Biochemist: The target is a bacterial acylphosphatase: MKHYHIIVQGKVQGVGFRYFTALQAGEFDLVGFVRNSADGSVEIEVEGPEERIKHFIEKVKGGSPFSQVDKLSYSEQNHLANFSSFKIHY

The starting minibinder is: MREELERLYERFVELSRRIFRAHGISSAGQDRLAKRAFDDWRSGKIDAREFVRILLDFMRGLKEYLPKVSPEDAREYYRLRRDLEEFLKRV

Structural biologist: Every structure and outcome here comes from computation, with nothing measured at the bench.

Biochemist: The first step is S26F+L33Y+D40I. The binder's loop residue S26 grazes target F66. On helix 2, L33 rests against target G16, Y19 and F20, and D40 hydrogen-bonds to Y19. What happens?

Structural biologist: It ranks far lower, with no reliable placement on the target. Tyrosine may crowd the leucine's niche, and isoleucine cannot supply aspartate's hydrogen bond. The starting design remains the parent.

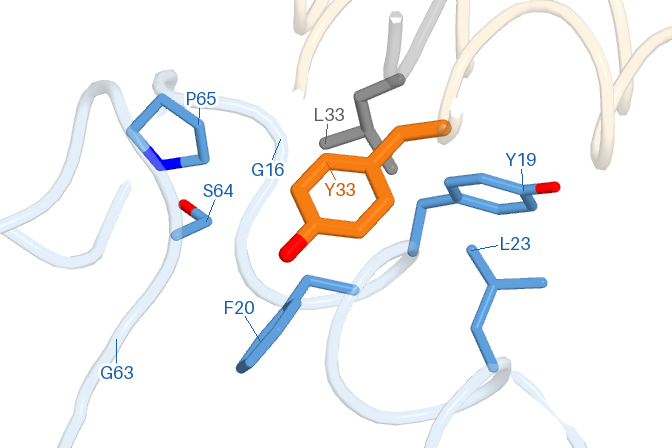
L33Y near target G16, Y19 and F20, with the old side chain gray, the new one orange and target residues blue. The close-ups each come from a single predicted structure, whose polar contacts are dashed; some don't hold up in repeat predictions, and the text doesn't count them.

Biochemist: And D57A+R60K+E64D, on helix 3? D57 bonds to the target's G16 backbone and forms a salt bridge with R18. R60 skims target Q13, G14 and N36, while E64 pairs with K11.

Structural biologist: The calculation strongly disfavors it. D64 keeps its salt bridge and K60 meets target G14, but A57 makes only glancing contact. The binder shifts and loses other contacts, plausibly because D57's carboxylate anchored it.

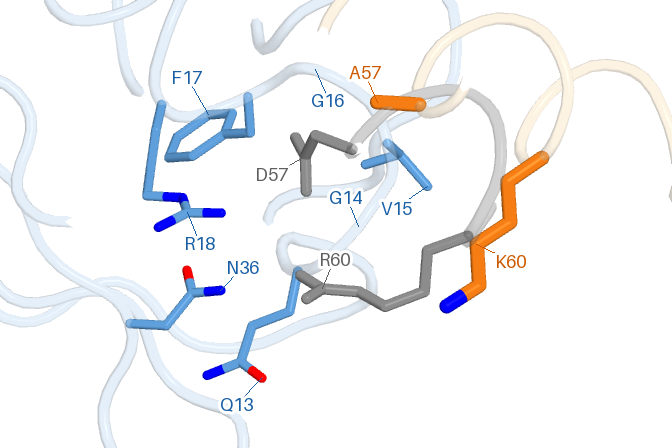
D57A and R60K beside target G14, G16 and R18.

Biochemist: What about Q30F+R53N? Q30, on helix 2, touches target F66, and R53, on helix 3, touches target Y90.

Structural biologist: That ranks lower. Both replacements keep their partners, and binder Y65 gains contact with F66, but binder I25, L33 and F58 each lose a contact. The bulky ring at 30 may disturb neighboring packing.

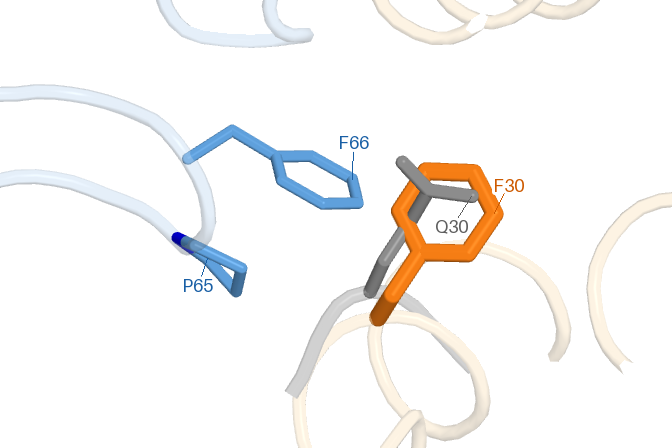
Q30F beside target P65 and F66.

Biochemist: Take R36E+E50L+I54A. R36, on helix 2, lies against target Y19 and L23, with a backbone hydrogen bond to Y19. On helix 3, E50 brushes target I88 and Y90, and I54 touches Y19.

Structural biologist: It is heavily disfavored, and its binding mode is uncertain. Shortening both 36 and 54 probably uncovers Y19, and glutamate might repel the target's nearby E27.

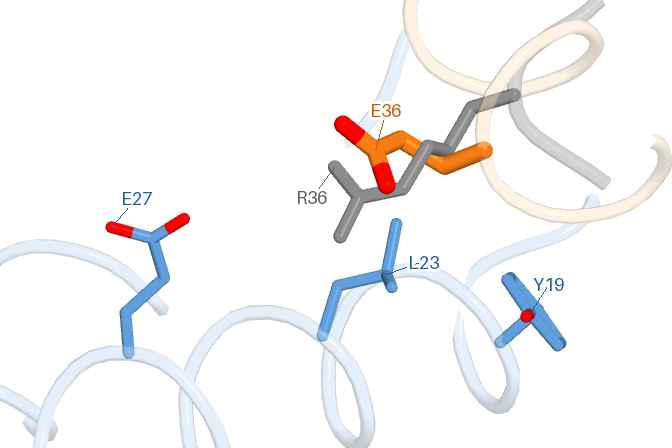
R36E with target Y19, L23 and E27.

Biochemist: How does E10R+F58R+P71G fare? F58, on helix 3, covers target V15 and G16. E10, on helix 1, and P71, on helix 4, have no lasting target contact.

Structural biologist: Far lower than the parent, without a dependable docking position. Putting a charge against that nonpolar patch is the likeliest cost, though the other swaps could affect the fold.

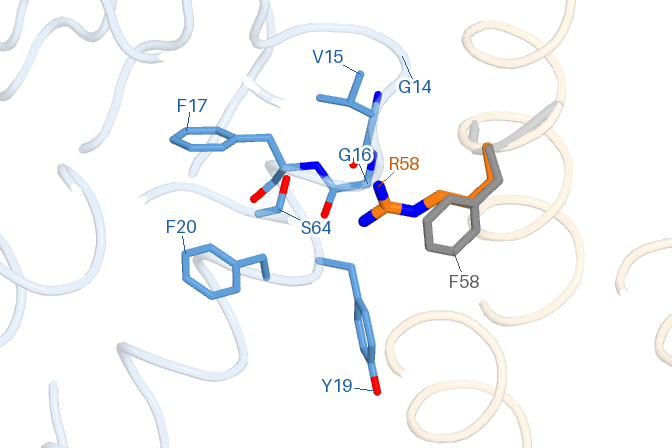
F58R laid onto the parent's pose, near target V15 and G16.

Biochemist: Now F20L+R53F+E72K. The binder's F20, on helix 1, meets target F66, R53 meets target Y90, and E72, on helix 4, is off the interface.

Structural biologist: The ranking is about level, so the parent stays. L20 and F53 keep those contacts, and binder D57 adds a bond to the target's G14 backbone. Both sites seem to accept other hydrophobic side chains.

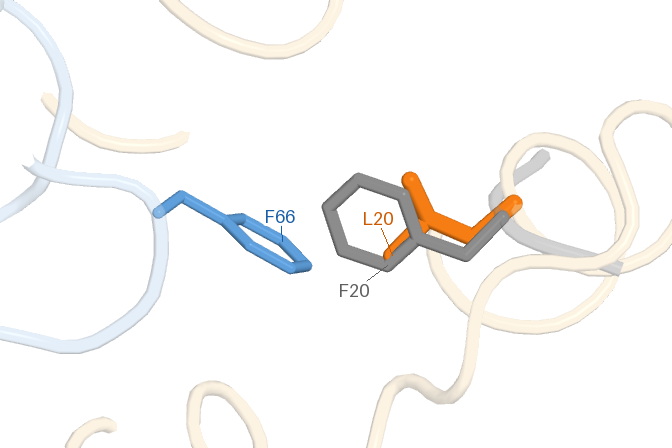
Binder F20L beside target F66.

Biochemist: What of G29M+E64W? G29, on helix 2, just reaches target P65, and E64 has its salt bridge to target K11.

Structural biologist: This ranks far lower, and no convincing complex emerges. Methionine may not fit where glycine allows a close approach, and tryptophan gives up the charge pair.

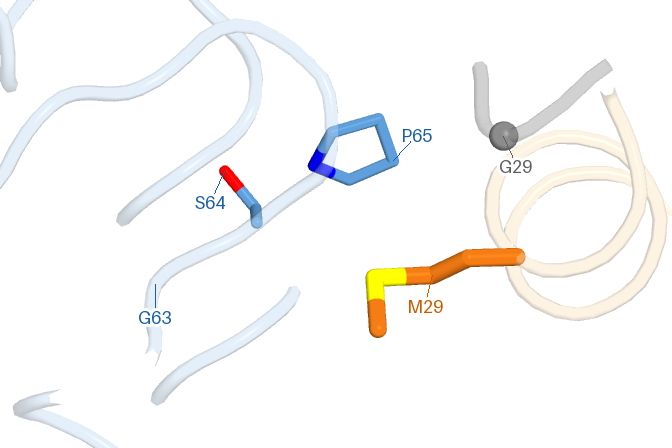
G29M near target G63, S64 and P65.

Biochemist: And L33A+E50D+R60Q? L33 sits against target G16, Y19 and F20, while E50 grazes target I88 and Y90, and R60 the region around target G14.

Structural biologist: It is strongly disfavored, with the binder's position unresolved. Alanine probably leaves a hollow where leucine filled the interface, although it isn't tested alone.

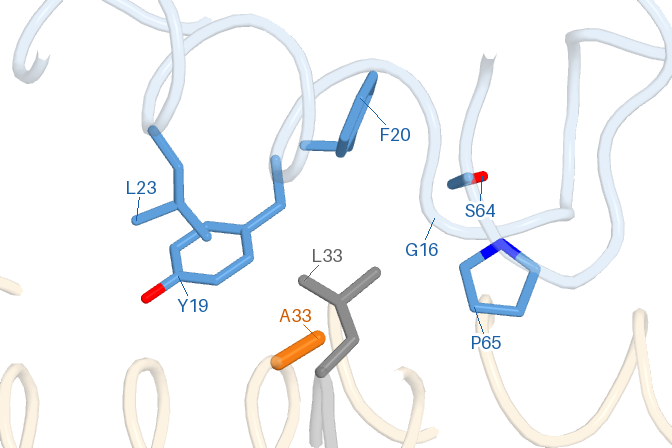
L33A facing target G16, Y19 and F20.

Biochemist: Consider R60S+P71D+R81K. R60 lightly touches target Q13, G14 and N36. P71 and R81, on helix 4, make no consistent target contact.

Structural biologist: The calculation favors it, and it becomes the parent. S60 only skims G14, and the other two stay off the target, so contacts don't explain the gain. Removing positive charge near target R18 might help, but no single swap can take credit.

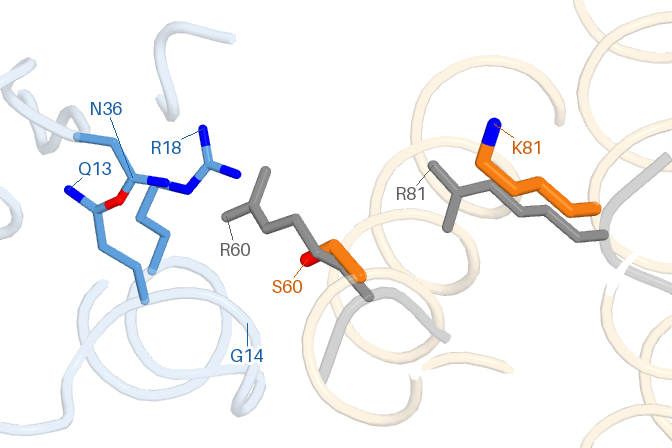
R60S and R81K, with target Q13, G14, R18 and N36.

Biochemist: From that parent, what does I25T+Q30R+I54T do? The loop residue I25 and Q30 both contact target F66, and I54 contacts target Y19.

Structural biologist: It ranks much lower. R30 and T54 keep their partners, but T25 lets go, and binder R36 and A37 lose their backbone bonds to Y19. Smaller, more polar threonines probably support these aromatic rings less well.

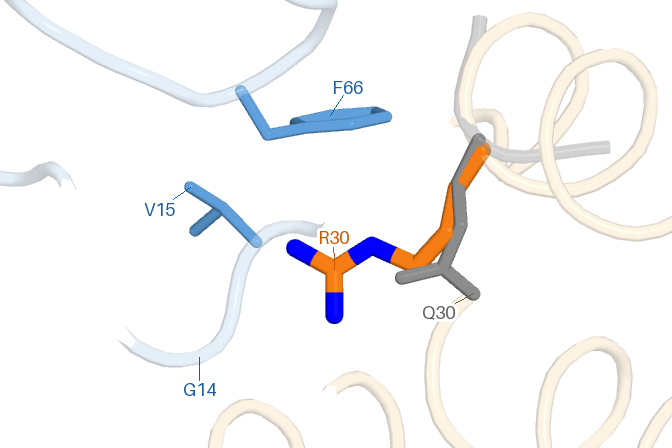
Q30R near target G14, V15 and F66.

Biochemist: How about L33F+R36T+D40F? L33 touches target G16 and Y19, R36 lies along Y19 and L23, and D40 hydrogen-bonds to Y19.

Structural biologist: It falls far below the parent, with no trustworthy pose. Everything changed borders Y19, so crowding and a lost hydrogen bond could both contribute. Leucine may be the best fit at 33, though each alternative comes with other swaps.

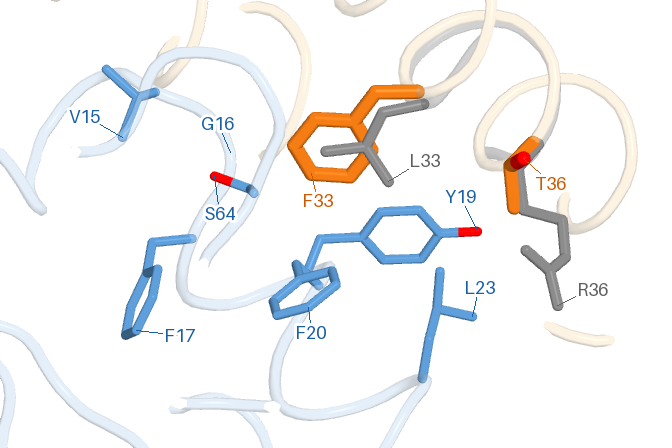
L33F and R36T laid onto the parent's pose, near target G16, Y19 and L23.

Biochemist: Then E14S+R53H? E14, on helix 1, is off the interface, and R53 rests on target Y90.

Structural biologist: This ranks higher and is carried forward as the parent. H53 still meets Y90, and S14 stays clear of the target. Histidine's ring may suit the tyrosine, but the contacts don't reveal which swap helps.

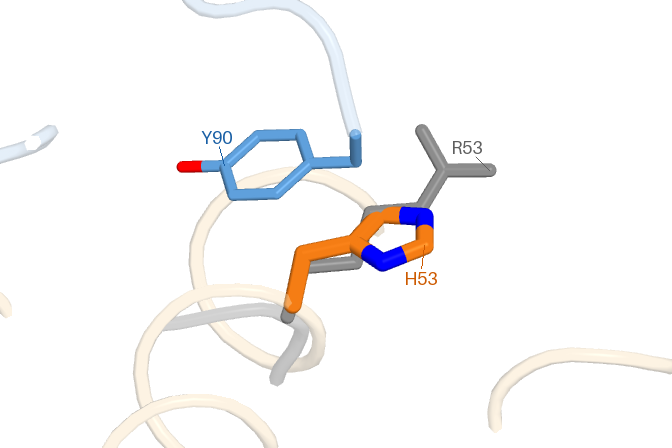
R53H beside target Y90.

Biochemist: What happens with Q30M+H53E? Q30 touches target F66, and H53 touches target Y90.

Structural biologist: The pair is strongly disfavored. Both new side chains keep the same partners, leaving the drop unexplained by contacts.

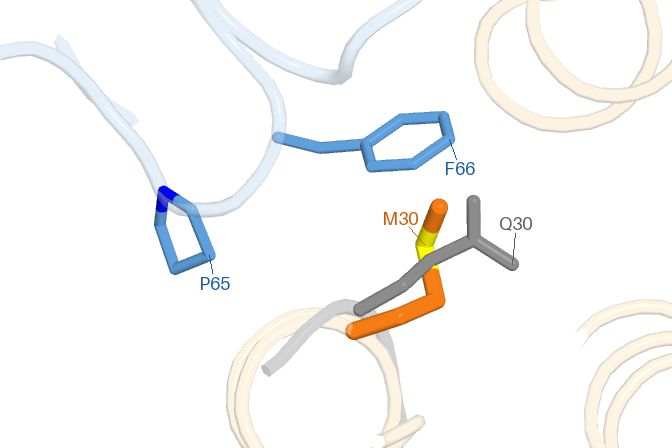
Q30M with target P65 and F66.

Biochemist: And A34S+H53E? A34, on helix 2, has no regular target contact, and H53 again starts against target Y90.

Structural biologist: The ranking hardly moves, and the parent is kept. S34 stays off the target and E53 touches Y90. Glutamate thus seems tolerable at 53, which points to Q30M as the previous step's problem.

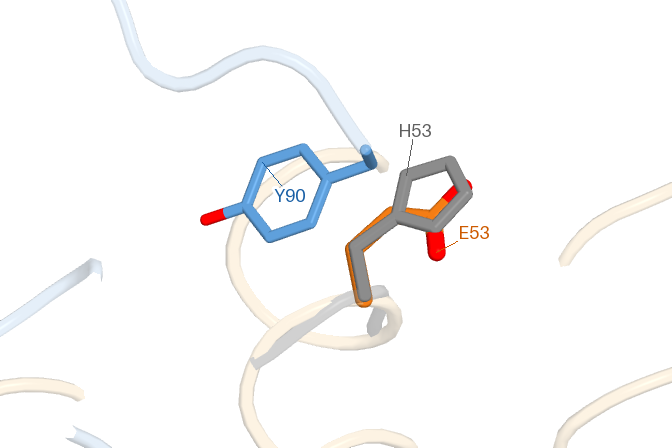
H53E beside target Y90.

Biochemist: What about Q30M+E50D? Q30 meets target F66, and in this parent E50 lies against target Y90.

Structural biologist: It ranks far lower. Both contacts persist and others appear, but binder I25 loses F66, L33 loses target G16, and D57 loses the parent's bond to target G14. Methionine at 30 is again suspect, so touching F66 is evidently not enough.

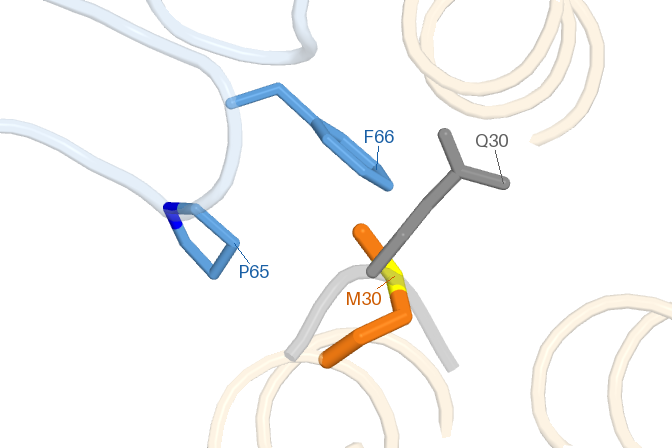
Q30M near target P65 and F66.

Biochemist: How does F20L+R36Q compare? Binder F20 contacts target F66. R36 contacts target Y19 and L23, its backbone bonding to Y19.

Structural biologist: It is disfavored, although those contacts all survive. F20L appeared in a level step earlier, so I suspect R36Q. Arginine's longer chain may cover Y19 and L23 better.

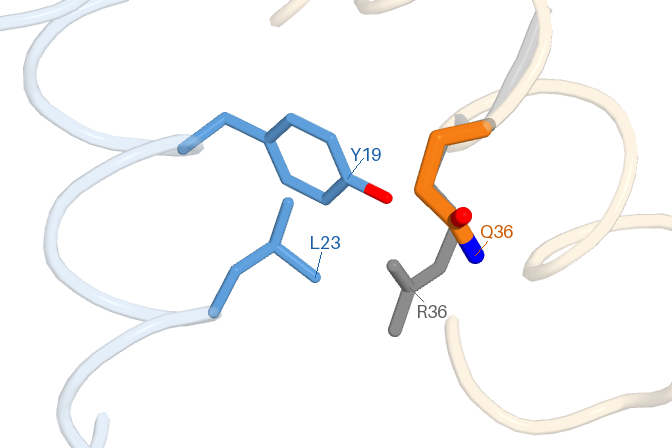
R36Q beside target Y19 and L23.

Biochemist: Take F12Y+G29A+H53L. F12, on helix 1, is away from the target, G29 grazes target P65, and H53 touches target Y90.

Structural biologist: That ranks much lower. Y12 stays away, L53 keeps Y90, and A29 presses against P65. Meanwhile binder L33, D57 and F58 lose contacts along target G14 to G16. Even a methyl group at 29 may wedge the surfaces apart.

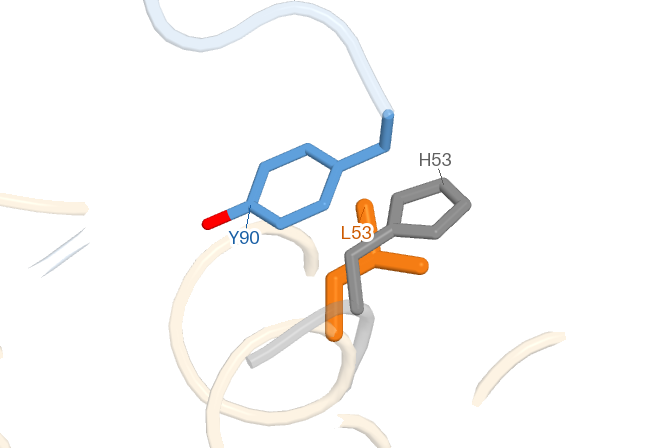
H53L next to target Y90.

Biochemist: What does E50R+F58I do? E50 lies against target Y90, and F58 covers target V15 and G16.

Structural biologist: The calculation strongly disfavors it. R50 only brushes Y90, and I58 only skims target G14 to G16. Isoleucine probably lacks the reach and flat face of phenylalanine.

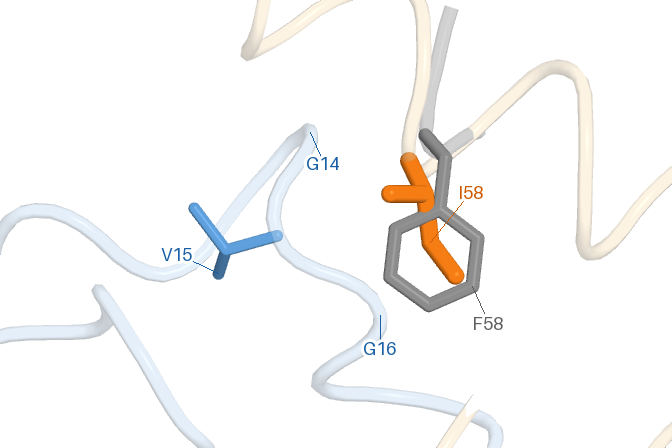
F58I with target G14, V15 and G16.

Biochemist: And H53S+F58L? H53 touches target Y90, and F58 sits over target V15 and G16.

Structural biologist: It ranks lower. S53 keeps Y90, and binder I54 now reaches it too, but L58 makes only faint contact with target G14 to G16. Hydrophobicity alone seems insufficient at 58.

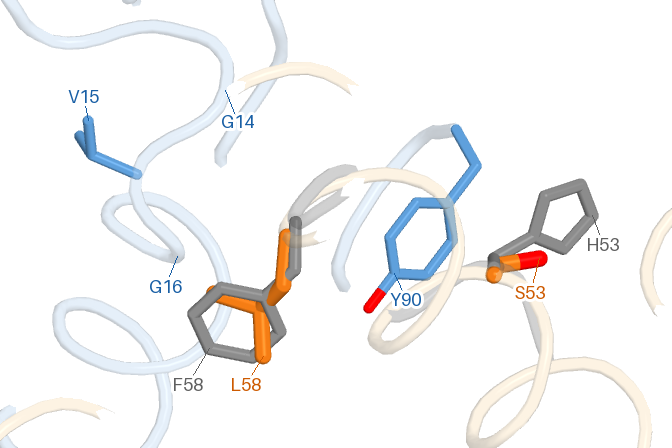
F58L and H53S with target G14, V15, G16 and Y90.

Biochemist: Which design is best overall?

Structural biologist: The parent carrying E14S+R53H+R60S+P71D+R81K. It ranks far higher than the start, and its interface is predicted with confidence.

Its sequence is: MREELERLYERFVSLSRRIFRAHGISSAGQDRLAKRAFDDWRSGKIDAREFVHILLDFMSGLKEYLPKVSDEDAREYYRLKRDLEEFLKRV

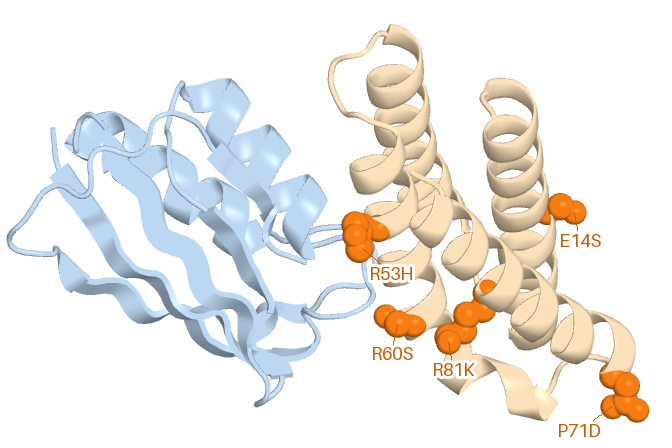
The final complex, with the target pale blue, the binder pale orange and the side chains that differ from the start as orange spheres.

Biochemist: So what does this target want from a binder?

Structural biologist: The predictions favor a close fit around target Y19 and the G14 to G16 loop. On the binder, that means leucine at 33, isoleucine at 54, an aromatic ring at 58 and a long arginine at 36. D40 and the backbone at 36 and 37 hydrogen-bond to Y19. Acidic side chains suit 57, which engages the loop backbone and target R18, and 64, which pairs with target K11.

At the edges, binder F20, I25 and Q30 meet target F66, while E50 and H53 meet target Y90. Positions 20 and 53 seem fairly tolerant, and a small serine serves at 60.

The calculations argue against enlarging G29, replacing Q30 (especially with methionine), resizing L33, trimming the isoleucines, or losing the ring at 58 or the charge at 57. Since the swaps come in groups, each of these preferences is an inference.